The target was a PaaX family transcriptional regulator.

Target sequence: MLAVFSVPEAERNKRHVLRSRLAGLGFGSAAPGVWIAPAHHHEETRHTLERLQLAPYVDLFRGEHLGFAPTAEAVARWWDLASLAKQHEAFLDRHEPVLRAWQARASTPPDEAYRDHLLALDSWRRLPYADPGLPPHLLPDDWPGARSAEVFRALDERLGEAGRGFVSGAGVG

Starting minibinder sequence: SEKEEKKIENFLLEAEVDEQLIEYFLKKAYEYKKEGKSYEEFMKDMEKVFEKLDELYGYLDEEDEEDREYFKAGLKKLFQ

Folding the sequences together gives this model.
């Protein structure tokens, strides 16, 4: 799937938001204003851009990579895989110690659970690989994204009920 | 003041996207709570930051309603 966009210079904040959201949806950059993702992101991409009122700046196309380079080599240029790995490693550096601390505790104070749960959700949402990402055969062998997903899932399971209970007041009891 | 607004705007423009927004508000909320300030005082002081966020990122209107409510309702609960 190709996303072709143009945002006027006067609206650079919208360009920044658009680039951030496309990266978060798993898009890679092929050229200025030309972004690429697996075709199965189509419905989510359309929905997100409409909700953000960014659809007027974007055209979406379905197509196949025909060459000239092998797709895996093009992927390595379209996605900065080293930068994506660093983002996953930064997520792990921040949140894995938090998970270990919670695993060592018997109690789950609702306000602390809310804080750490919200921060984990926010960090996870911003990772370009949070939703269906690149197929595993296009990724390096020691890709950190699998570990990031495990850490996030564990935090969500450990803290989610208590954090949501804090907000609703039900978990206080 | 207009200088404080420009400072906040520059911080938000220089901050890479969403990452610092939630963390910023949580840190400020805990600071206000520790000082004994009310939710109403916090919201009044943060009003311009919320307005700029909405203008720059559409942050409060673009995410899942559940996630947005989780953030906003939780901030209010922290002061209770």
């Amino acid at each position: 799937m190709l996303a072709v966009f143009s945002v006027p210079e006067a609206e650079r904040n919208k360009r920044h938001v658009l680039r951030s959201r496309l990266a978060g949806l798993g898009f890679g950059s092929a050229a200025p204003g030309v972004w690429i993702a697996p075709a199965h992101h189509h419905e989510e991409t359309r929905h997100t851009l409409e909700r953000l009122q960014l659809a007027p700046y974007v055209d979406l196309f379905r197509g196949e990579h025909l060459g000239f380079a092998p797709t895996a080599e093009a992927v390595a240029r379209w996605w900065d895989l080293a930068s994506l790995a660093k983002q996953h490693e930064a997520f792990l550096d921040r949140h894995e110690p938090v998970l270990r601390a919670w695993q060592a505790r018997a109690s789950t104070p609702p306000d602390e659970a809310y804080r750490d749960h919200l921060l984990a959700l926010d960090s996870w949402r911003r990772l370009p690989y949070a939703d269906p990402g690149l197929p595993p055969h296009l990724l390096p062998d020691d890709w950190p994204g699998a570990r990031s997903a495990e850490v996030f899932r564990a935090l969500d399971e450990r803290l989610g009920e208590a954090g949501r209970g804090f907000v609703s007041g039900a978990g206080v009891g | 003041s207009e200088k404080e607004e420009k400072k906040i705007e520059n911080f938000l423009l220089e901050a890479e996207v969403d990452e610092q927004l939630i963390e910023y508000f949580l840190k400020k909320a805990y600071e206000y709570k520790k000082e004994g300030k009310s939710y109403e005082e916090f919201m009044k002081d943060m009003e311009k930051v919320f307005e700029k966020l909405d203008e720059l990122y559409g942050y409060l209107d673009e995410e899942d309603e559940e996630d947005r409510e989780y953030f906003k309702a939780g901030l209010k609960k922290l002061f209770q």

Every structure and every effect on binding described here was predicted by computation, not measured.

## Trial 1: Leu26, Tyr70 and Leu78

The binder changes Leu26→Ala, Tyr70→Arg and Leu78→Asn together reduced predicted binding. Leu26 had rested against the target's Leu118 and Leu119, and Leu78 against its Phe166. Tyr70 had nestled among target residues Tyr114, His117, Leu121, Gly163, Arg164 and Val167. The variant could not be placed reliably on the target, probably because small or polar side chains suited these largely hydrophobic surfaces poorly. The starting design was kept.

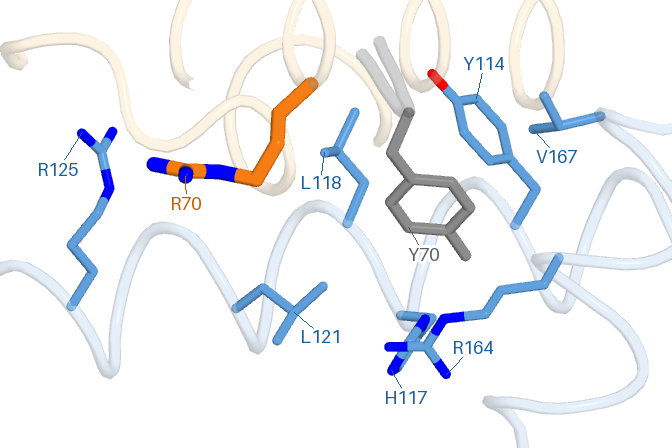
Tyr70→Arg laid onto the earlier pose, with the old side chain gray, the new one orange, and target residues including Tyr114, His117 and Leu121 blue. Throughout, dashed lines are the polar contacts of just the one model drawn; the text follows the consensus of the predictions, so the two can differ.

## Trial 2: Leu56, Glu66 and Phe71

Combining Leu56→Phe, Glu66→Met and Phe71→Thr was computed to be unfavorable, and no dependable binding mode emerged. Leu56 had only grazed the target's Val17, and Glu66 had lacked a steady partner, whereas Phe71 had lain against target Leu118. Losing that aromatic ring was the likeliest cause, although it was not tested separately.

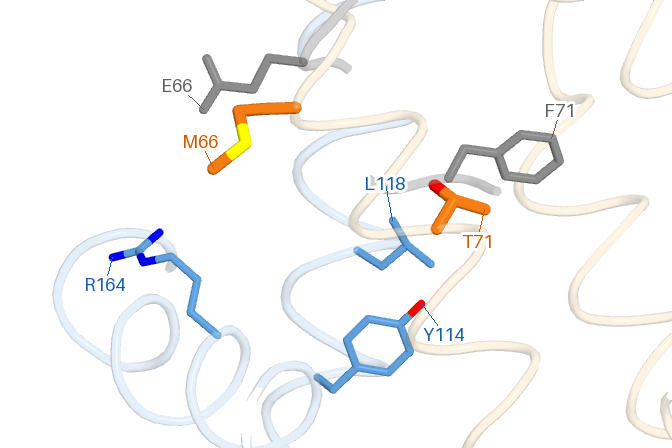
Phe71→Thr and Glu66→Met, with target residues Tyr114, Leu118 and Arg164.

## Trial 3: Tyr70

On its own, Tyr70→Val was predicted to impair binding. The tyrosine, on the binder's fourth helix, had combined broad packing with a hydrogen bond to target His117, and without it the binder's placement became uncertain. Valine is hydrophobic but short and has no hydroxyl, so the site appeared to need more than nonpolar character alone.

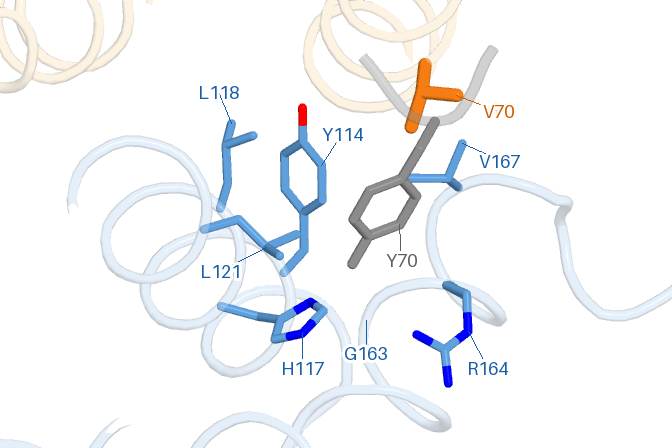
Tyr70→Val among target residues including Tyr114, His117, Leu121 and Val167.

## Trial 4: Ile22, Glu23 and Tyr30

Ile22→Ala, Glu23→Asp and Tyr30→Arg, all on the binder's second helix, gave a poorer predicted binder. Ile22 had leaned on the target's Leu118 and Asp122, and Glu23 on its Leu119, while Tyr30 had just reached its Asp111 and Arg115. Shortening residues 22 and 23 plausibly left the target leucines less well covered, but the new complex was too uncertain to confirm this. The starting design remained the best design so far.

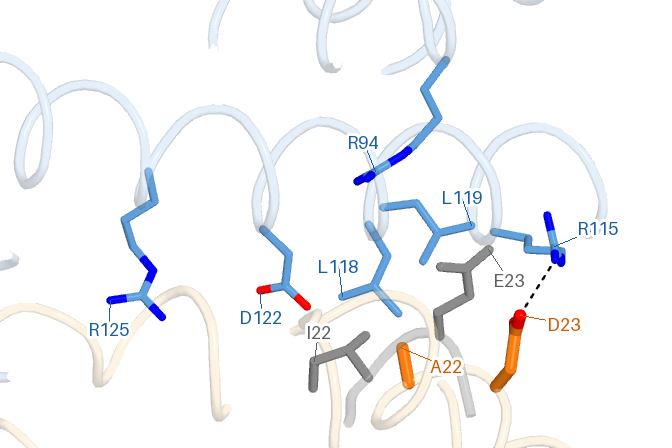
Ile22→Ala and Glu23→Asp, with target residues including Leu118, Leu119 and Asp122.

## Trial 5: Ala73

With Ala73→Glu in the fourth helix, predicted binding was improved, and the change was carried forward. Alanine and glutamate alike only brushed target Val167, so local contacts did not explain the gain. Elsewhere, binder Glu63 acquired a salt bridge with target Arg51, and the backbone of binder Leu75 gained a hydrogen bond to target Tyr114, suggesting an indirect effect.

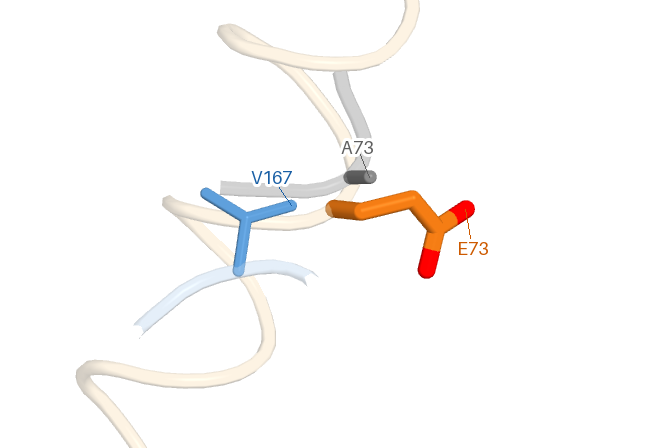
Ala73→Glu beside target Val167.

## Trial 6: Asp18, Glu73 and Leu75

Asp18→Pro, Glu73→Pro and Leu75→Val were predicted to be strongly deleterious as a set and were discarded. Asp18, in a loop, had made slight contact with target Arg126, as Glu73 had with target Val167, while Leu75 had bonded through its backbone to target Tyr114. The variant had no well-defined position on the target. Proline lacks the amide hydrogen that helical bonding requires, so at position 73 it may have distorted the helix bearing Tyr70.

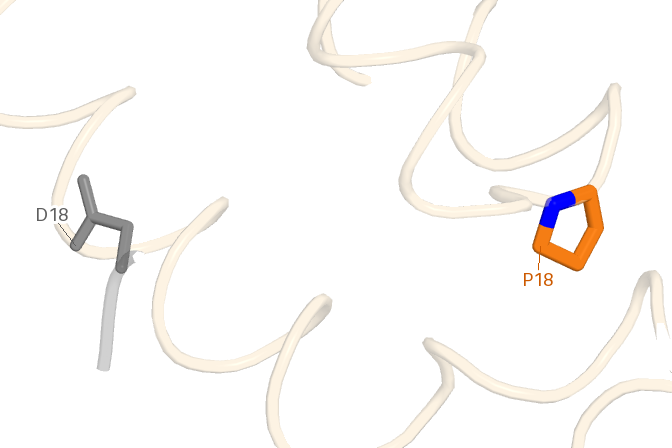
Asp18→Pro laid onto the earlier pose, with no target residue near enough to draw.

## Trial 7: Glu19, Glu23 and Leu78

After Glu19→Val, Glu23→Lys and Leu78→Met, predicted binding was greatly reduced, and the best design so far stood. Glu19 had formed a salt bridge with target Arg94, Glu23 had skimmed target Leu119, and Leu78 had sat against the target's Tyr114 and Phe166. No trustworthy arrangement was found for the variant. Valine offered the arginine no polar partner, and flexible methionine may have fitted the aromatic rings less snugly.

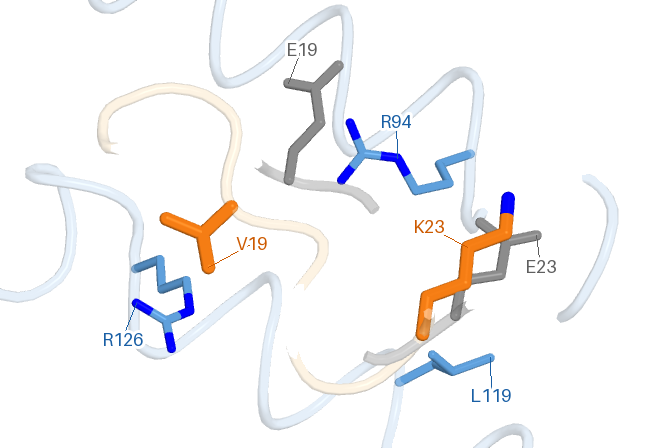
Glu19→Val and Glu23→Lys, with target residues Arg94, Leu119 and Arg126.

## Trial 8: Glu19, Lys33 and Glu73

Glu19→His, Lys33→Arg and Glu73→Arg produced a far better predicted binder, which became the best design so far. In place of the glutamate's salt bridge, His19 lay against target Arg94 and hydrogen-bonded to it and to the target's Asp122 and Ser123. Histidine can both donate and accept hydrogen bonds, which may have suited this patch of mixed charge.

Lys33 had made no steady contact, but Arg33 formed a salt bridge with target Asp111, whose backbone also gained a hydrogen bond from binder Tyr30. Residue 73 still only grazed target Val167. The contacts thus pointed to the second helix, although no change was isolated.

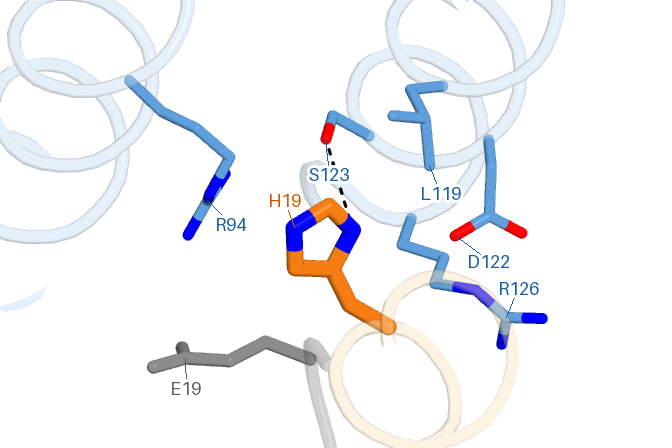
Glu19→His among target residues Arg94, Leu119, Asp122, Ser123 and Arg126.

## Trial 9: Asp18

The single change Asp18→His was computed to be unfavorable and was not kept. In the best design so far, Asp18 had formed a salt bridge with target Arg126. His18 instead hydrogen-bonded to the target's Asp122 and Arg126, and the binder shifted, bringing its His19 against target Leu119. The new contacts apparently did not make up for the lost charge pair or the altered fit.

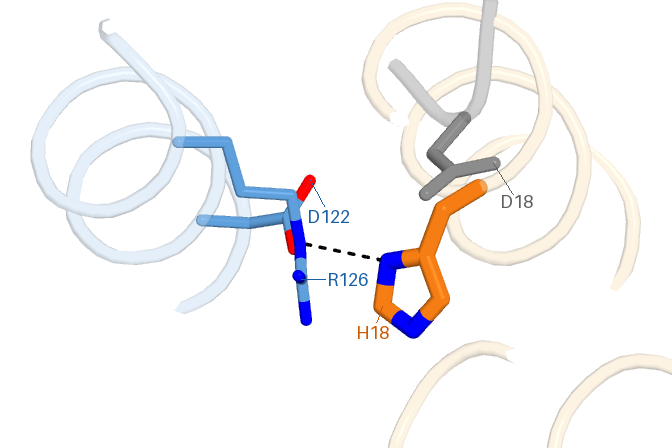
Asp18→His with target residues Asp122 and Arg126.

## Trial 10: Ala15, Leu56 and Arg73

Ala15→Glu, Leu56→Asp and Arg73→Glu were together predicted to improve binding, and all were carried forward. Leu56, on the third helix, had lacked a steady partner, whereas Asp56 formed salt bridges with the target's Arg125 and Arg126. Binder Tyr57 also settled against Arg125, the backbone of binder Val17 hydrogen-bonded to Arg126, and binder Ile22 rested on target Leu118.

Residue 15 made no steady contact before or after, and residue 73 stayed at the fringe of target Val167. Placing an acid beside the neighboring arginines was therefore the most plausible source of the gain.

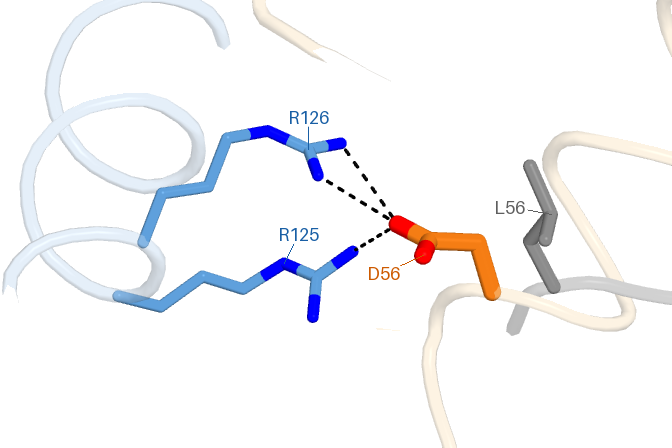
Leu56→Asp with target residues Arg125 and Arg126.

## Trial 11: Gly74

Gly74→Leu alone sharply reduced predicted binding and was dropped. The glycine had made only glancing contact with the target's Tyr114, Phe166 and Val167, yet with leucine the binder could no longer be positioned reliably. The fourth helix ran close enough here for its backbone to hydrogen-bond with Tyr114, so there was probably no room for a bulky side chain.

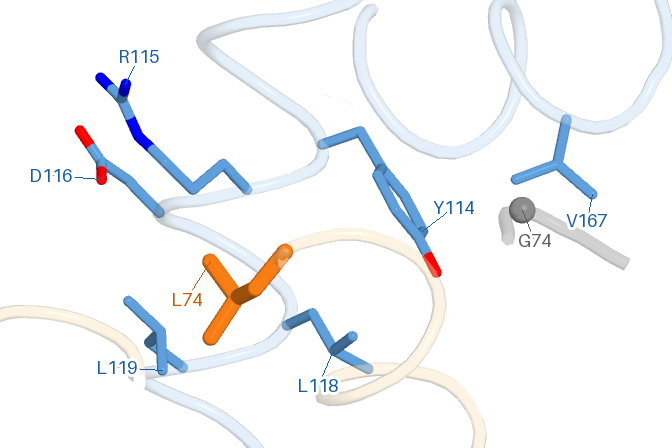
Gly74→Leu laid onto the earlier pose, with target residues including Tyr114, Leu118 and Val167.

## Trial 12: Asp18, Tyr70 and Glu73

The variant with Asp18→Gly, Tyr70→Arg and Glu73→Gly was a much poorer predicted binder, with no clear binding mode. Asp18 and Glu73 had been marginal contacts, but Tyr70 had been surrounded by target residues, including Tyr114, His117, Leu118 and Leu121. Arginine would have brought positive charge into this largely nonpolar site beside target Arg164, and the glycines may also have loosened the binder's backbone.

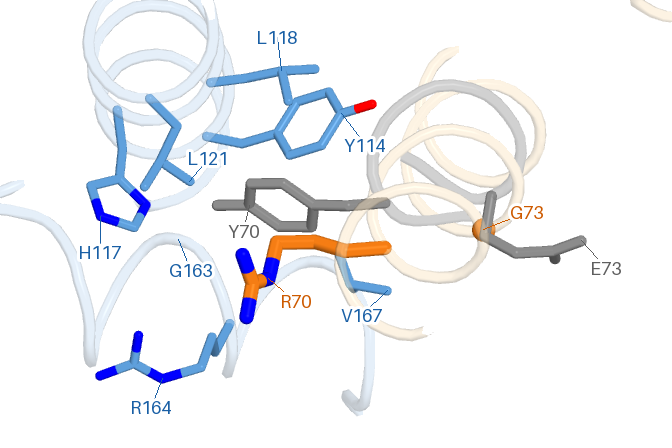
Tyr70→Arg and Glu73→Gly, with target residues including Tyr114, His117, Arg164 and Val167.

## Trial 13: Tyr70

Tyr70→Asn, made by itself, was computed to be highly unfavorable and left the complex poorly defined. Asparagine can form hydrogen bonds, but it was presumably too short to replace the tyrosine's bond to target His117 or to fill the surrounding space. Together with the valine result, this suggested that the large aromatic ring mattered.

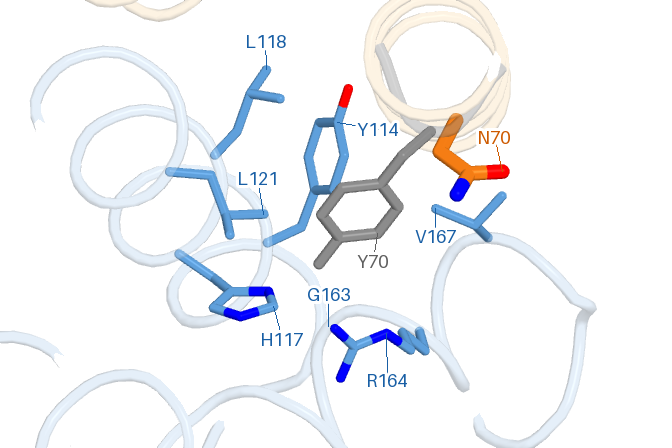
Tyr70→Asn laid onto the earlier pose, with target residues including Tyr114, His117 and Leu121.

## Trial 14: Asp18, Leu60 and Glu63

Asp18→Phe, Leu60→Tyr and Glu63→Phe were predicted to impair binding severely and were set aside. Residue 18 lost its light contact with the target's Asp122 and Arg126, residue 60 still had no steady partner, and residue 63 moved from the edge of target Arg51 onto target Arg125.

The binder shifted, and its Glu23 and Glu66 gained salt bridges with the target's Arg94 and Arg164, respectively. However, binder His19 no longer lay against Arg94, Arg33 lost its packing with target Asp111, and binder Val17 lost its backbone bond to Arg126. These losses seemed to outweigh the gains.

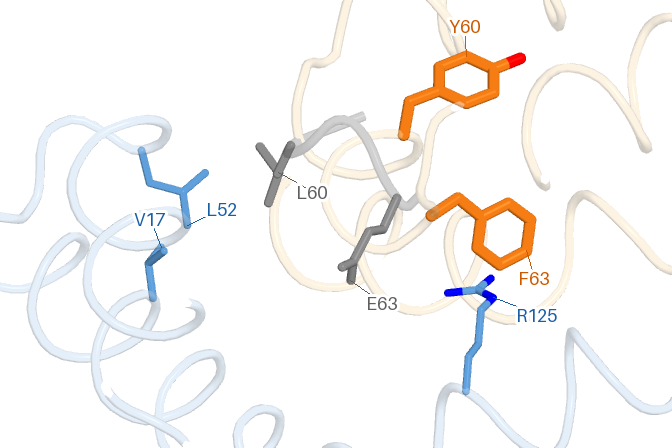
Glu63→Phe and Leu60→Tyr, with target residues Val17, Leu52 and Arg125.

## Trial 15: Tyr30, Glu63 and Glu73

With Tyr30→Asn, Glu63→Asp and Glu73→Ile, predicted binding was greatly reduced. Tyr30 had hydrogen-bonded to the backbone of target Asp111 and leaned on target Arg115, and Asn30 kept neither contact. Asp63 and Ile73 made fuller contact with the target's Arg51 and Val167, respectively. But the binder shifted, and its His19, Leu26 and Arg33 lost their packing against the target's Arg94, Leu118 and Asp111. Removing the tyrosine may have unseated the second helix, though the other changes could have contributed.

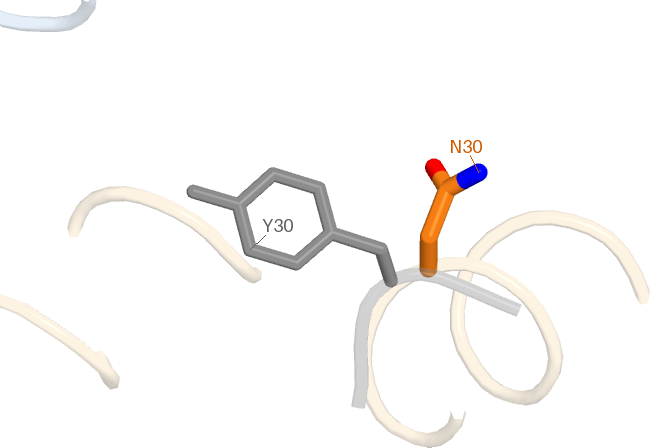
Tyr30→Asn with the old binder laid onto the new pose and no target residue near enough to draw.

## The best design and what the predictions favored

The best design overall came from trial 10 and was a far better predicted binder than the start, from which it differed by Ala15→Glu, Glu19→His, Lys33→Arg, Leu56→Asp and Ala73→Glu.

Final sequence: SEKEEKKIENFLLEEEVDHQLIEYFLKKAYEYRKEGKSYEEFMKDMEKVFEKLDEDYGYLDEEDEEDREYFKEGLKKLFQ

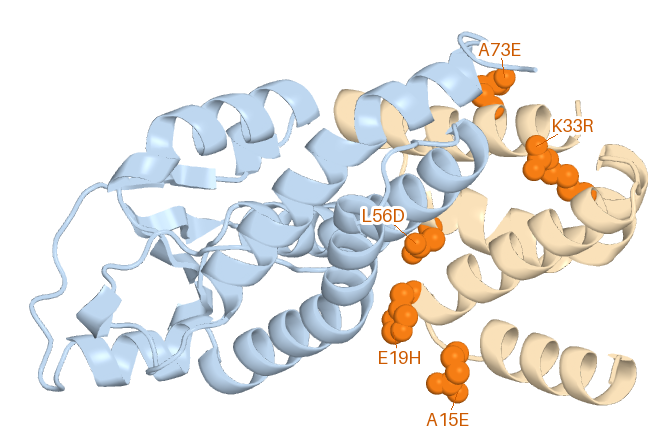
The final complex, with the target pale blue, the binder pale orange and side chains that differ from the start as orange spheres.

The predictions favored a hydrophobic center, with binder Ile22, Leu26 and Phe71 covering the patch around target Leu118, and binder Leu78 against the target's Tyr114 and Phe166. Single changes gave the firmest support to tyrosine at binder position 70 and glycine at 74.

Around that center, the favored side chains complemented the target's polar groups: histidine at 19 for Arg94, tyrosine at 30 and arginine at 33 for Asp111, and aspartates at 56 for Arg125 and Arg126 and at 61 for Arg21 and Arg51. These preferences rested on grouped changes or modelled contacts alone. At the rim, aspartate was preferred to histidine at 18, and glutamate to alanine at 73.

The predictions argued against shrinking or charging binder Tyr70 and against adding bulk at 74. More tentatively, they disfavored proline within the fourth helix, trimming the hydrophobic contacts, and replacing acids near the target's arginines with nonpolar side chains.